A phenylalanine on a β-strand sits at the heart of this site on a DUF1330 domain-containing protein from Phycisphaerales. A 78-residue minibinder lays a strand alongside it and covers the adjoining surface with two helices. All structures and outcomes here are computed predictions, with no binding measured.

Target: MTQSRFELLVGLHVTDQDVYATYRKMMMPILEKYKGSFTYDFAVDQNFTSGAEHPINRLFVITFPDEQGRSQFFNDPDYKQVREKWFNPAVAGATIISSWITT

Starting binder: DEFEEAKKAAKEALKSDDFSKFDFLRNLEIRLKRFGFDVRIASPEMKGPDGEMRPVKDKKSKRRLLEFLVRLFDLEDQ

Predicted structure:
């Protein structure tokens, strides 16, 4: 029986692709510490959503053992420094589109 | 209804294990539109057995993507 996971579908408006790529590189060891990973990564070619302030141009699915693991990851002091240095300058908007528990 | 037809088609493709003509990106776009996001999706990448993100090309990867898509169709609208 496969253990349950908590997964999120997230949309971003990335404004600096190179800085965002550095974010992914720097955050990955911290994500792995909390047993998280990316399961899917999608590029968005075009956005037709009317009236969006920060139209989505990147989609991904990120998984954790449970919601507590996700929370611990986001509160990790090393992650907070990586997020502030590399994520915040590269991303103008972030939306959790949906989340679920996989069984 | 385009959403309901896409949902049915995804489930039938997964059940029959016959998805050689199934349009994964179009059906993902239909699901996202129901969430309120009208987007065109480029080719997906997924985590492979070696831990690296890779384009979805082989049958096993396509089945996993189809399983993911069916899960999205089963979720409640938020």
């Amino acid at each position: 029986m496969t253990q349950s996971r908590f997964e999120l579908l997230v949309g971003l408006h990335v404004t600096d692709q190179d800085v965002y790529a550095t974010y992914r590189k720097m955050m990955m060891p911290i994500l792995e510490k909390y047993k998280g990973s990316f399961t899917y990564d999608f590029a968005v070619d075009q956005n037709f959503t009317s009236g969006a302030e920060h139209p989505i141009n990147r989609l991904f699915v990120i998984t954790f053992p449970d919601e507590q693991g996700r929370s611990q990851f986001f509160n990790d002091p090393d992650y907070k420094q990586v997020r502030e240095k590399w994520f915040n300058p590269a991303v103008a908007g972030a939306t959790i589109i949906s989340s679920w528990i996989t069984t | 209804d385009e959403f309901e037809e896409a949902k049915k088609a995804a489930k039938e493709a997964l059940k029959s294990d016959d998805f050689s003509k199934f349009d994964f990106l179009r059906n993902l776009e239909i699901r996202l539109k129901r969430f309120g996001f009208d987007v065109r999706i480029a080719s997906p990448e997924m985590k492979g057995p070696d831990g690296e993100m890779r384009p979805v090309k082989d049958k096993k990867s396509k089945r996993r993507l189809l399983e993911f898509l069916v899960r999205l169709f089963d979720l409640e609208d938020q």

Mutations are always in the binder, and each design is compared with its parent, the best design so far.

## Design 1: I41V

I41, in the binder's pairing strand, rests against the central phenylalanine, target F42. The I41V variant's predicted binding outperforms the parent's. Valine keeps that contact, while binder R40 stops packing on target D45. A smaller branched side chain may simply fit better. I41V is carried forward.

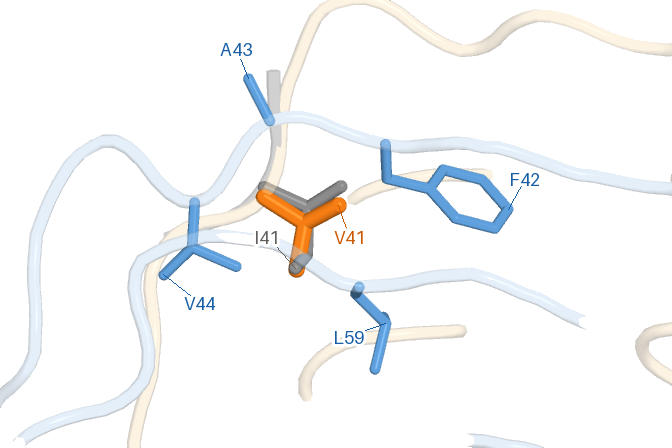
I41V near target F42, A43, V44 and L59, with the old side chain gray, the new one orange and target residues blue. Each close-up shows one of several predicted models, with close polar atoms joined by dashes; a bond that most other predictions lack is treated as absent in the text.

## Design 2: V39A, P44Q

On the same strand, V39 packs against target V44 and N47, and P44 against target F42. If you make V39A and P44Q, predicted binding drops sharply. Glutamine still reaches F42, but alanine only grazes its neighbors. Lost packing is a plausible cause, though either mutation could be responsible.

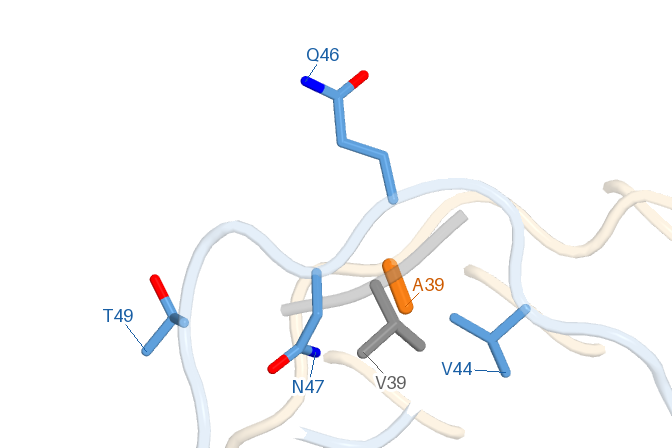
V39A with target V44, Q46, N47 and T49.

## Design 3: G36Y, F37Y

In the loop before the strand, G36 skims target T49, and F37 lies on target I56, T95 and I97. Note on G36Y with F37Y: modelled affinity weakens greatly. No reliable bound arrangement emerges. A ring replacing glycine may strain the loop, or the hydroxyl at 37 may suit its largely hydrophobic surroundings poorly.

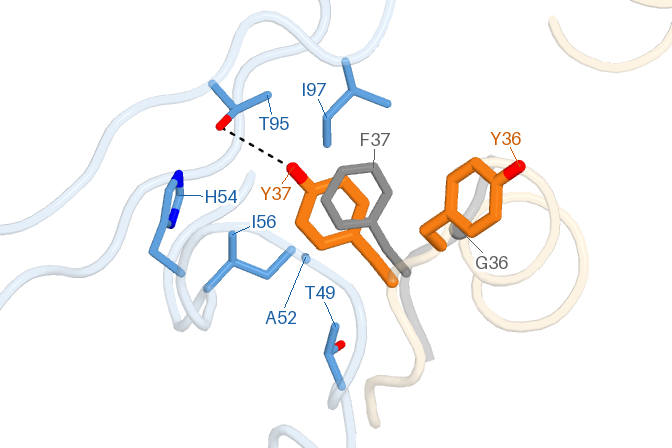
G36Y and F37Y with target T49, A52, I56 and I97.

## Design 4: D38S, S43L

Binder D38 pairs its backbone with target F48 and T49, packs on F48 and makes a further hydrogen bond to T49. S43 brushes target D41, F42 and A43. The D38S/S43L variant's predicted binding falls far below the parent's. The model cannot place it confidently, so contacts offer no explanation.

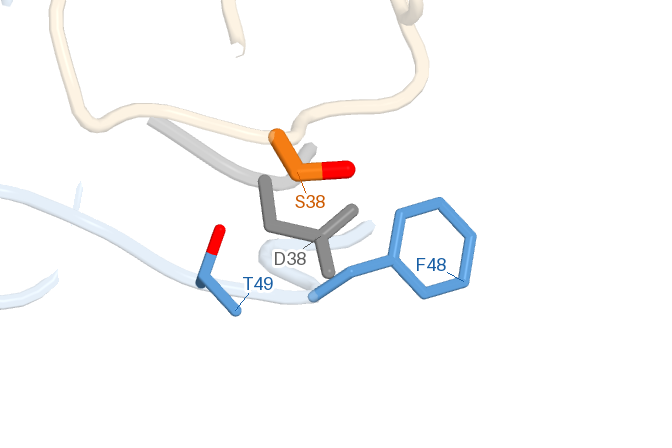
D38S with target F48 and T49.

## Design 5: E45K, M46G

Binder E45 pairs its backbone with target D41, bringing two negative charges close, while M46 leans on target Y40. If you make E45K and M46G, predicted binding stays about level. Lysine keeps the pairing and removes the like charge, but glycine gives up most of the Y40 contact. A gain and a loss may cancel. The parent is kept.

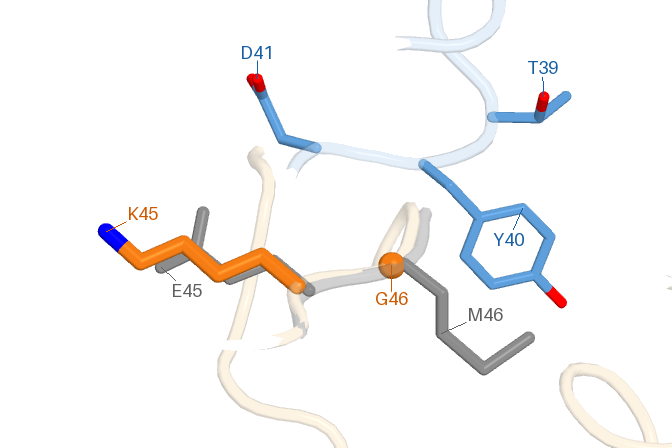
E45K and M46G with target T39, Y40 and D41.

## Design 6: A42L

Binder A42 pairs through its backbone with target A43. Note on A42L: it weakens predicted affinity. Leucine keeps the pairing and adds packing on target A43, V44 and D45, but binder V39 loses target N47. The added bulk may nudge the strand out of its best position.

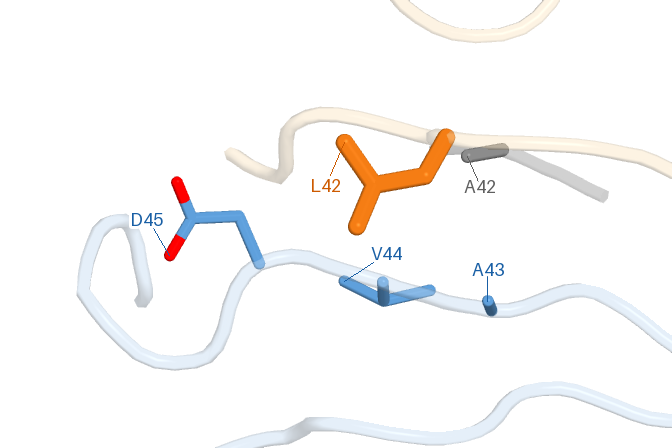
A42L with target A43, V44 and D45.

## Design 7: G36E

Loop residue G36 makes only glancing contact with target T49. The G36E variant is predicted to bind far less well than the parent. Glutamate merely brushes target T49, S50 and G51. Contacts shift elsewhere: binder L28 and F68 leave target F42 as I30 reaches it. As the tyrosine design also hints, this loop may need glycine's backbone freedom.

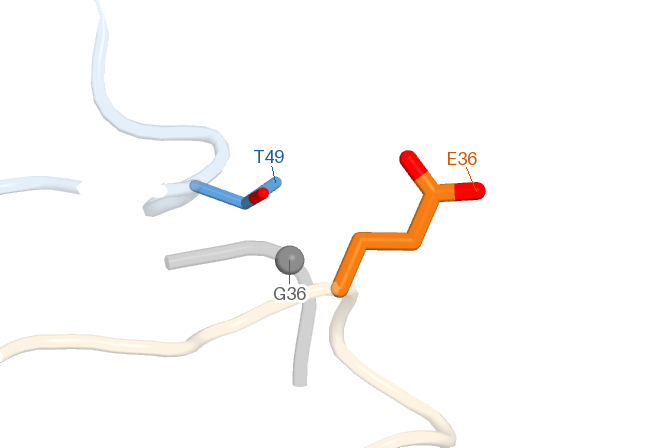
G36E with target T49.

## Design 8: D38M

Binder D38 holds the start of the strand against target F48 and T49. If you make D38M, computed binding goes down steeply. Backbone pairing and F48 packing survive, but the extra T49 hydrogen bond disappears, and binder F35, F68 and R71 each lose a packing partner. A new salt bridge from binder R40 to target D45 does not compensate. The short aspartate may help set the strand's position.

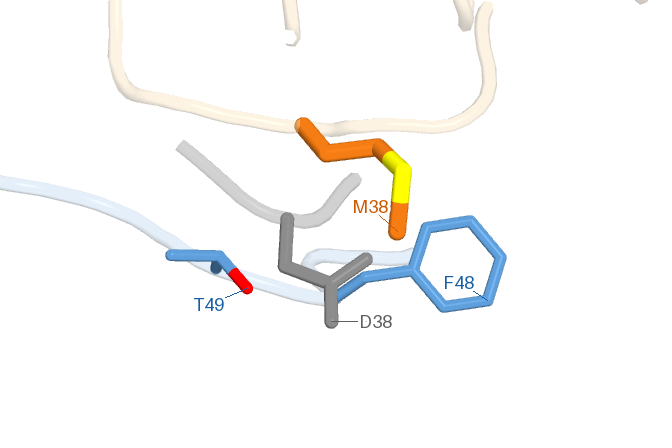
D38M with target F48 and T49.

## Design 9: R71T

R71, on the binder's third helix, lies across target W100 and T102. Note on R71T: it leaves predicted affinity essentially as is. Threonine retains W100 and loses T102, suggesting that arginine's reach and charge add little. The parent stays.

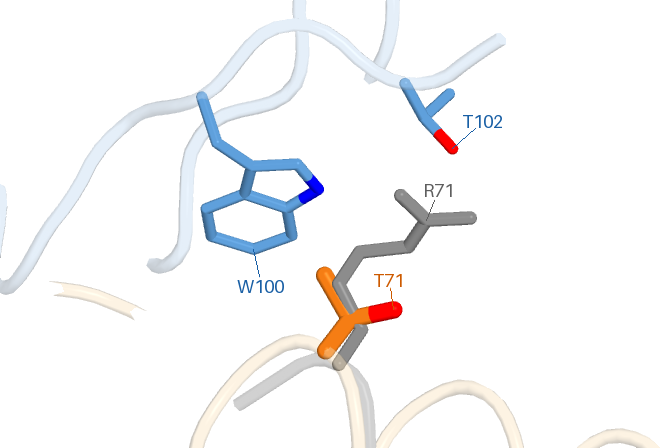
R71T with target W100 and T102.

## Design 10: V39N, R40L

Binder V39 nestles against target V44 and N47. R40 pairs its backbone with target D45 and Q46 and packs on Q46. The V39N/R40L variant's predicted binding badly underperforms the parent's, with no trustworthy docking. The pair puts a polar group by a valine and a hydrocarbon by polar residues, and either mismatch could matter.

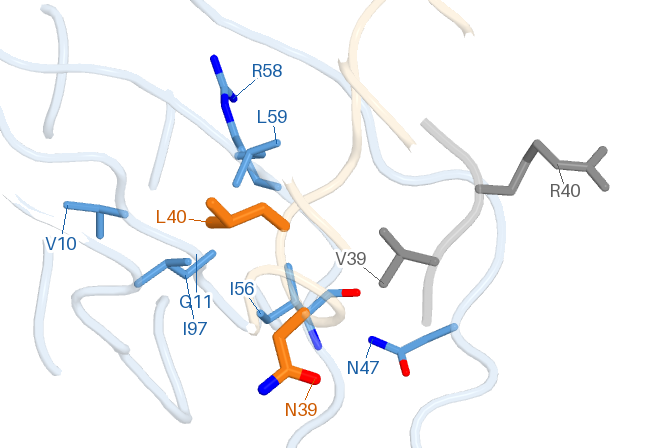
V39N and R40L laid onto the earlier design's pose, with target N47, I56, R58 and L59.

## Design 11: E45K, L65F

Binder E45 sits near the like-charged target D41, and L65, on the third helix, covers target Y40 and F42. If you make E45K and L65F, predicted binding goes up. Lysine again removes the repulsion without a salt bridge appearing, this time with M46 intact. Phenylalanine packs on both target rings, while binder F68 leaves F42. Charge relief and aromatic packing may both contribute. Both mutations enter the parent.

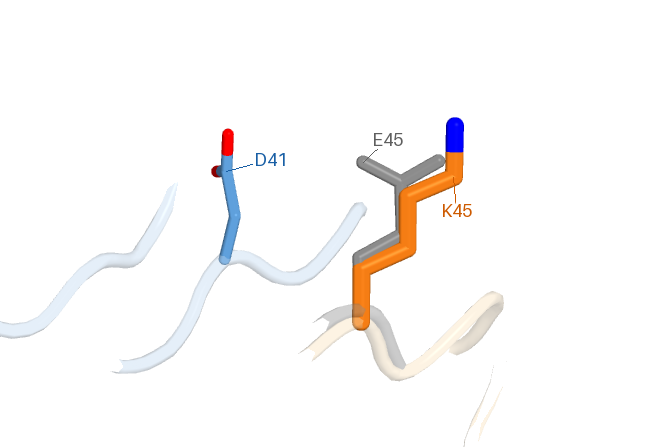
E45K with target D41.

## Design 12: V41W, F68V

Binder V41 now only lightly touches target A43, V44 and L59, while F68 spans target Y40, V61 and W100. Note on V41W with F68V: expected affinity is much weaker. No dependable complex is predicted. Tryptophan may overfill its space, or valine may leave a gap among the target's aromatic rings.

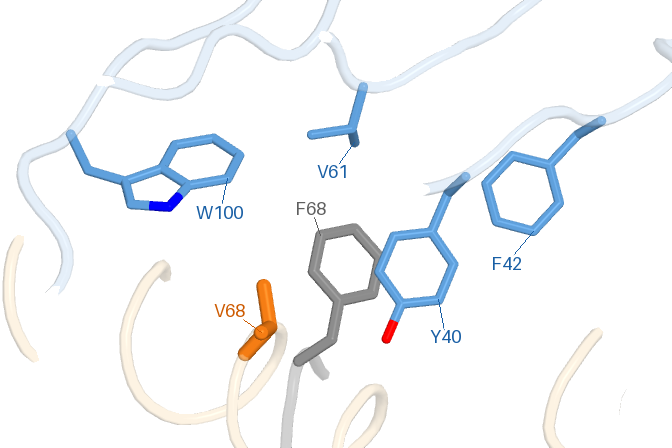
F68V laid onto the earlier design's pose, with target Y40, F42, V61 and W100.

## Design 13: D38E, L75R

Binder D38 meets target F48 and T49, and L75, just beyond the third helix, rests on target W100. The D38E/L75R variant's modelled binding trails the parent's by a wide margin. Yet glutamate keeps the pairing and hydrogen-bonds to T49, and arginine still packs on W100. The contacts do not explain the drop.

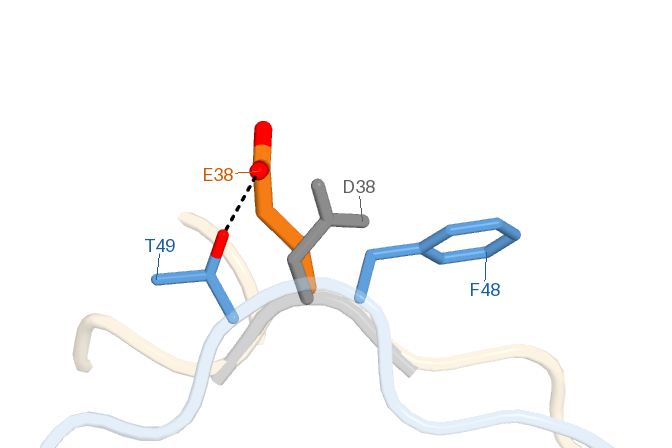
D38E with target F48 and T49.

## Design 14: L28I, V41T

L28, on the binder's second helix, presses on target F42, and V41 grazes target A43, V44 and L59. If you make L28I and V41T, predicted binding falls heavily. Isoleucine hardly reaches F42, and threonine loses the light touch on L59. Poorer cover of F42 or a hydroxyl in nonpolar surroundings could be the cause.

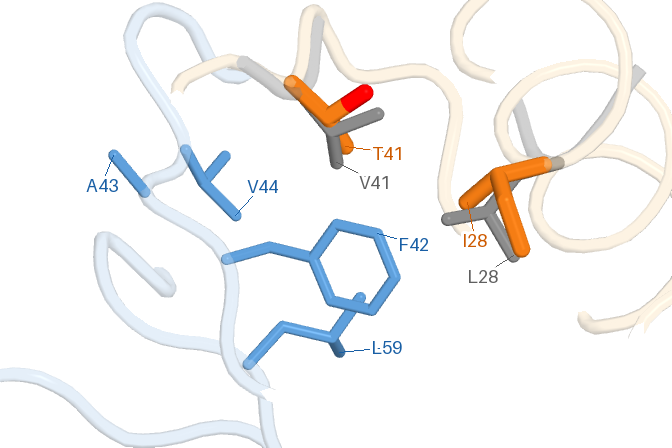
L28I and V41T with target F42, A43, V44 and L59.

## Design 15: R40N, M53I

Binder R40 runs beside target D45 and Q46, while M53, on the second strand, contacts target F38, Y40 and D41. Note on R40N with M53I: it greatly weakens predicted affinity. Asparagine keeps the backbone pairing but trades packing on Q46 for target F48, and isoleucine makes no lasting target contact. Either position may need the longer side chain.

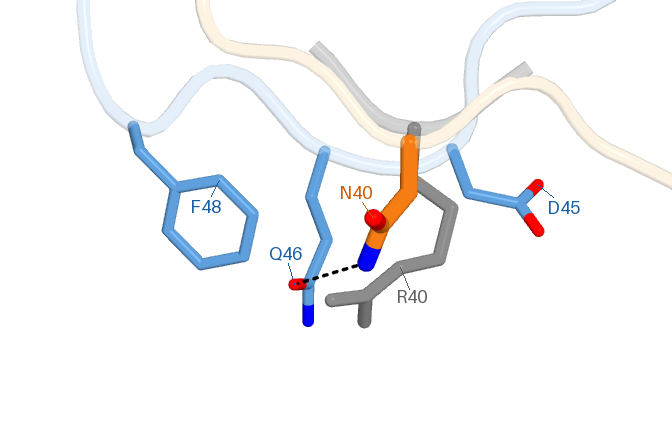
R40N with target D45, Q46 and F48.

## Design 16: P44M, V56I

Binder P44 sits on target F42, while binder V56, in a loop, has no consistent target contact. The P44M/V56I variant's predicted binding surpasses the parent's. Methionine stays on F42, and the new isoleucine remains off the interface. Binder F35 gains target L9, and G36 pairs with target G51, although D38 loses its extra T49 bond. Methionine may mold to the ring better than proline or glutamine, but its effect is not isolated. Both mutations are kept.

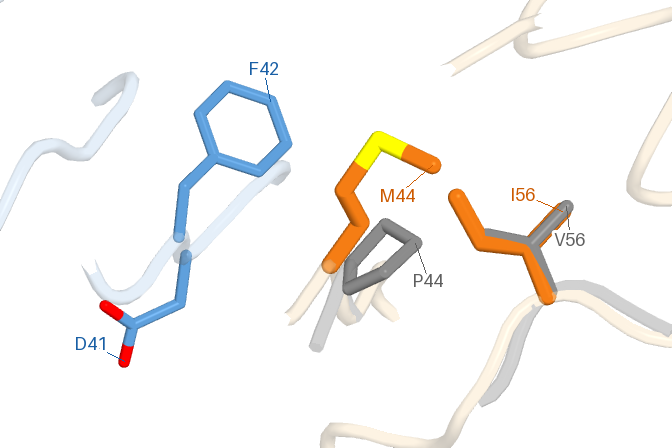
P44M and V56I with target D41 and F42.

## What this target wants

The best design carries I41V, P44M, E45K, V56I and L65F, and is predicted to bind far better than the starting binder.

Final binder: DEFEEAKKAAKEALKSDDFSKFDFLRNLEIRLKRFGFDVRVASMKMKGPDGEMRPIKDKKSKRRFLEFLVRLFDLEDQ

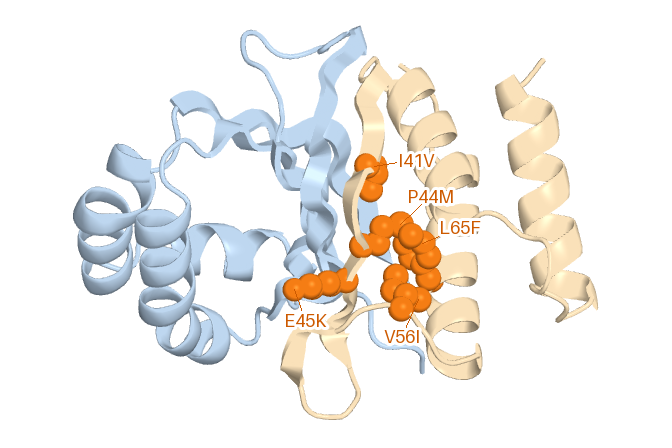
The whole final complex, with the target pale blue, the binder pale orange and side chains differing from the start as orange spheres.

The predictions favor a binder strand, residues 38 to 47, paired along target T39 to T49. Single mutations give the firmest guidance: glycine over glutamate at binder position 36, aspartate over methionine at 38, valine over isoleucine at 41 and alanine over leucine at 42. Position 71 tolerates threonine.

Paired mutations suggest, less certainly, keeping nonpolar cover around the target's aromatic rings: binder L28, M44 and F65 on F42, M46 and M53 on Y40, and F68 and L75 on W100. They also favor binder F37 by the target's isoleucines, a hydrophobic V39, a long polar R40 and lysine at 45 opposite target D41.

The models argue against adding bulk at binder positions 36 and 42 or replacing D38, and more tentatively against shortening the side chains that cover the target's hydrophobic surface.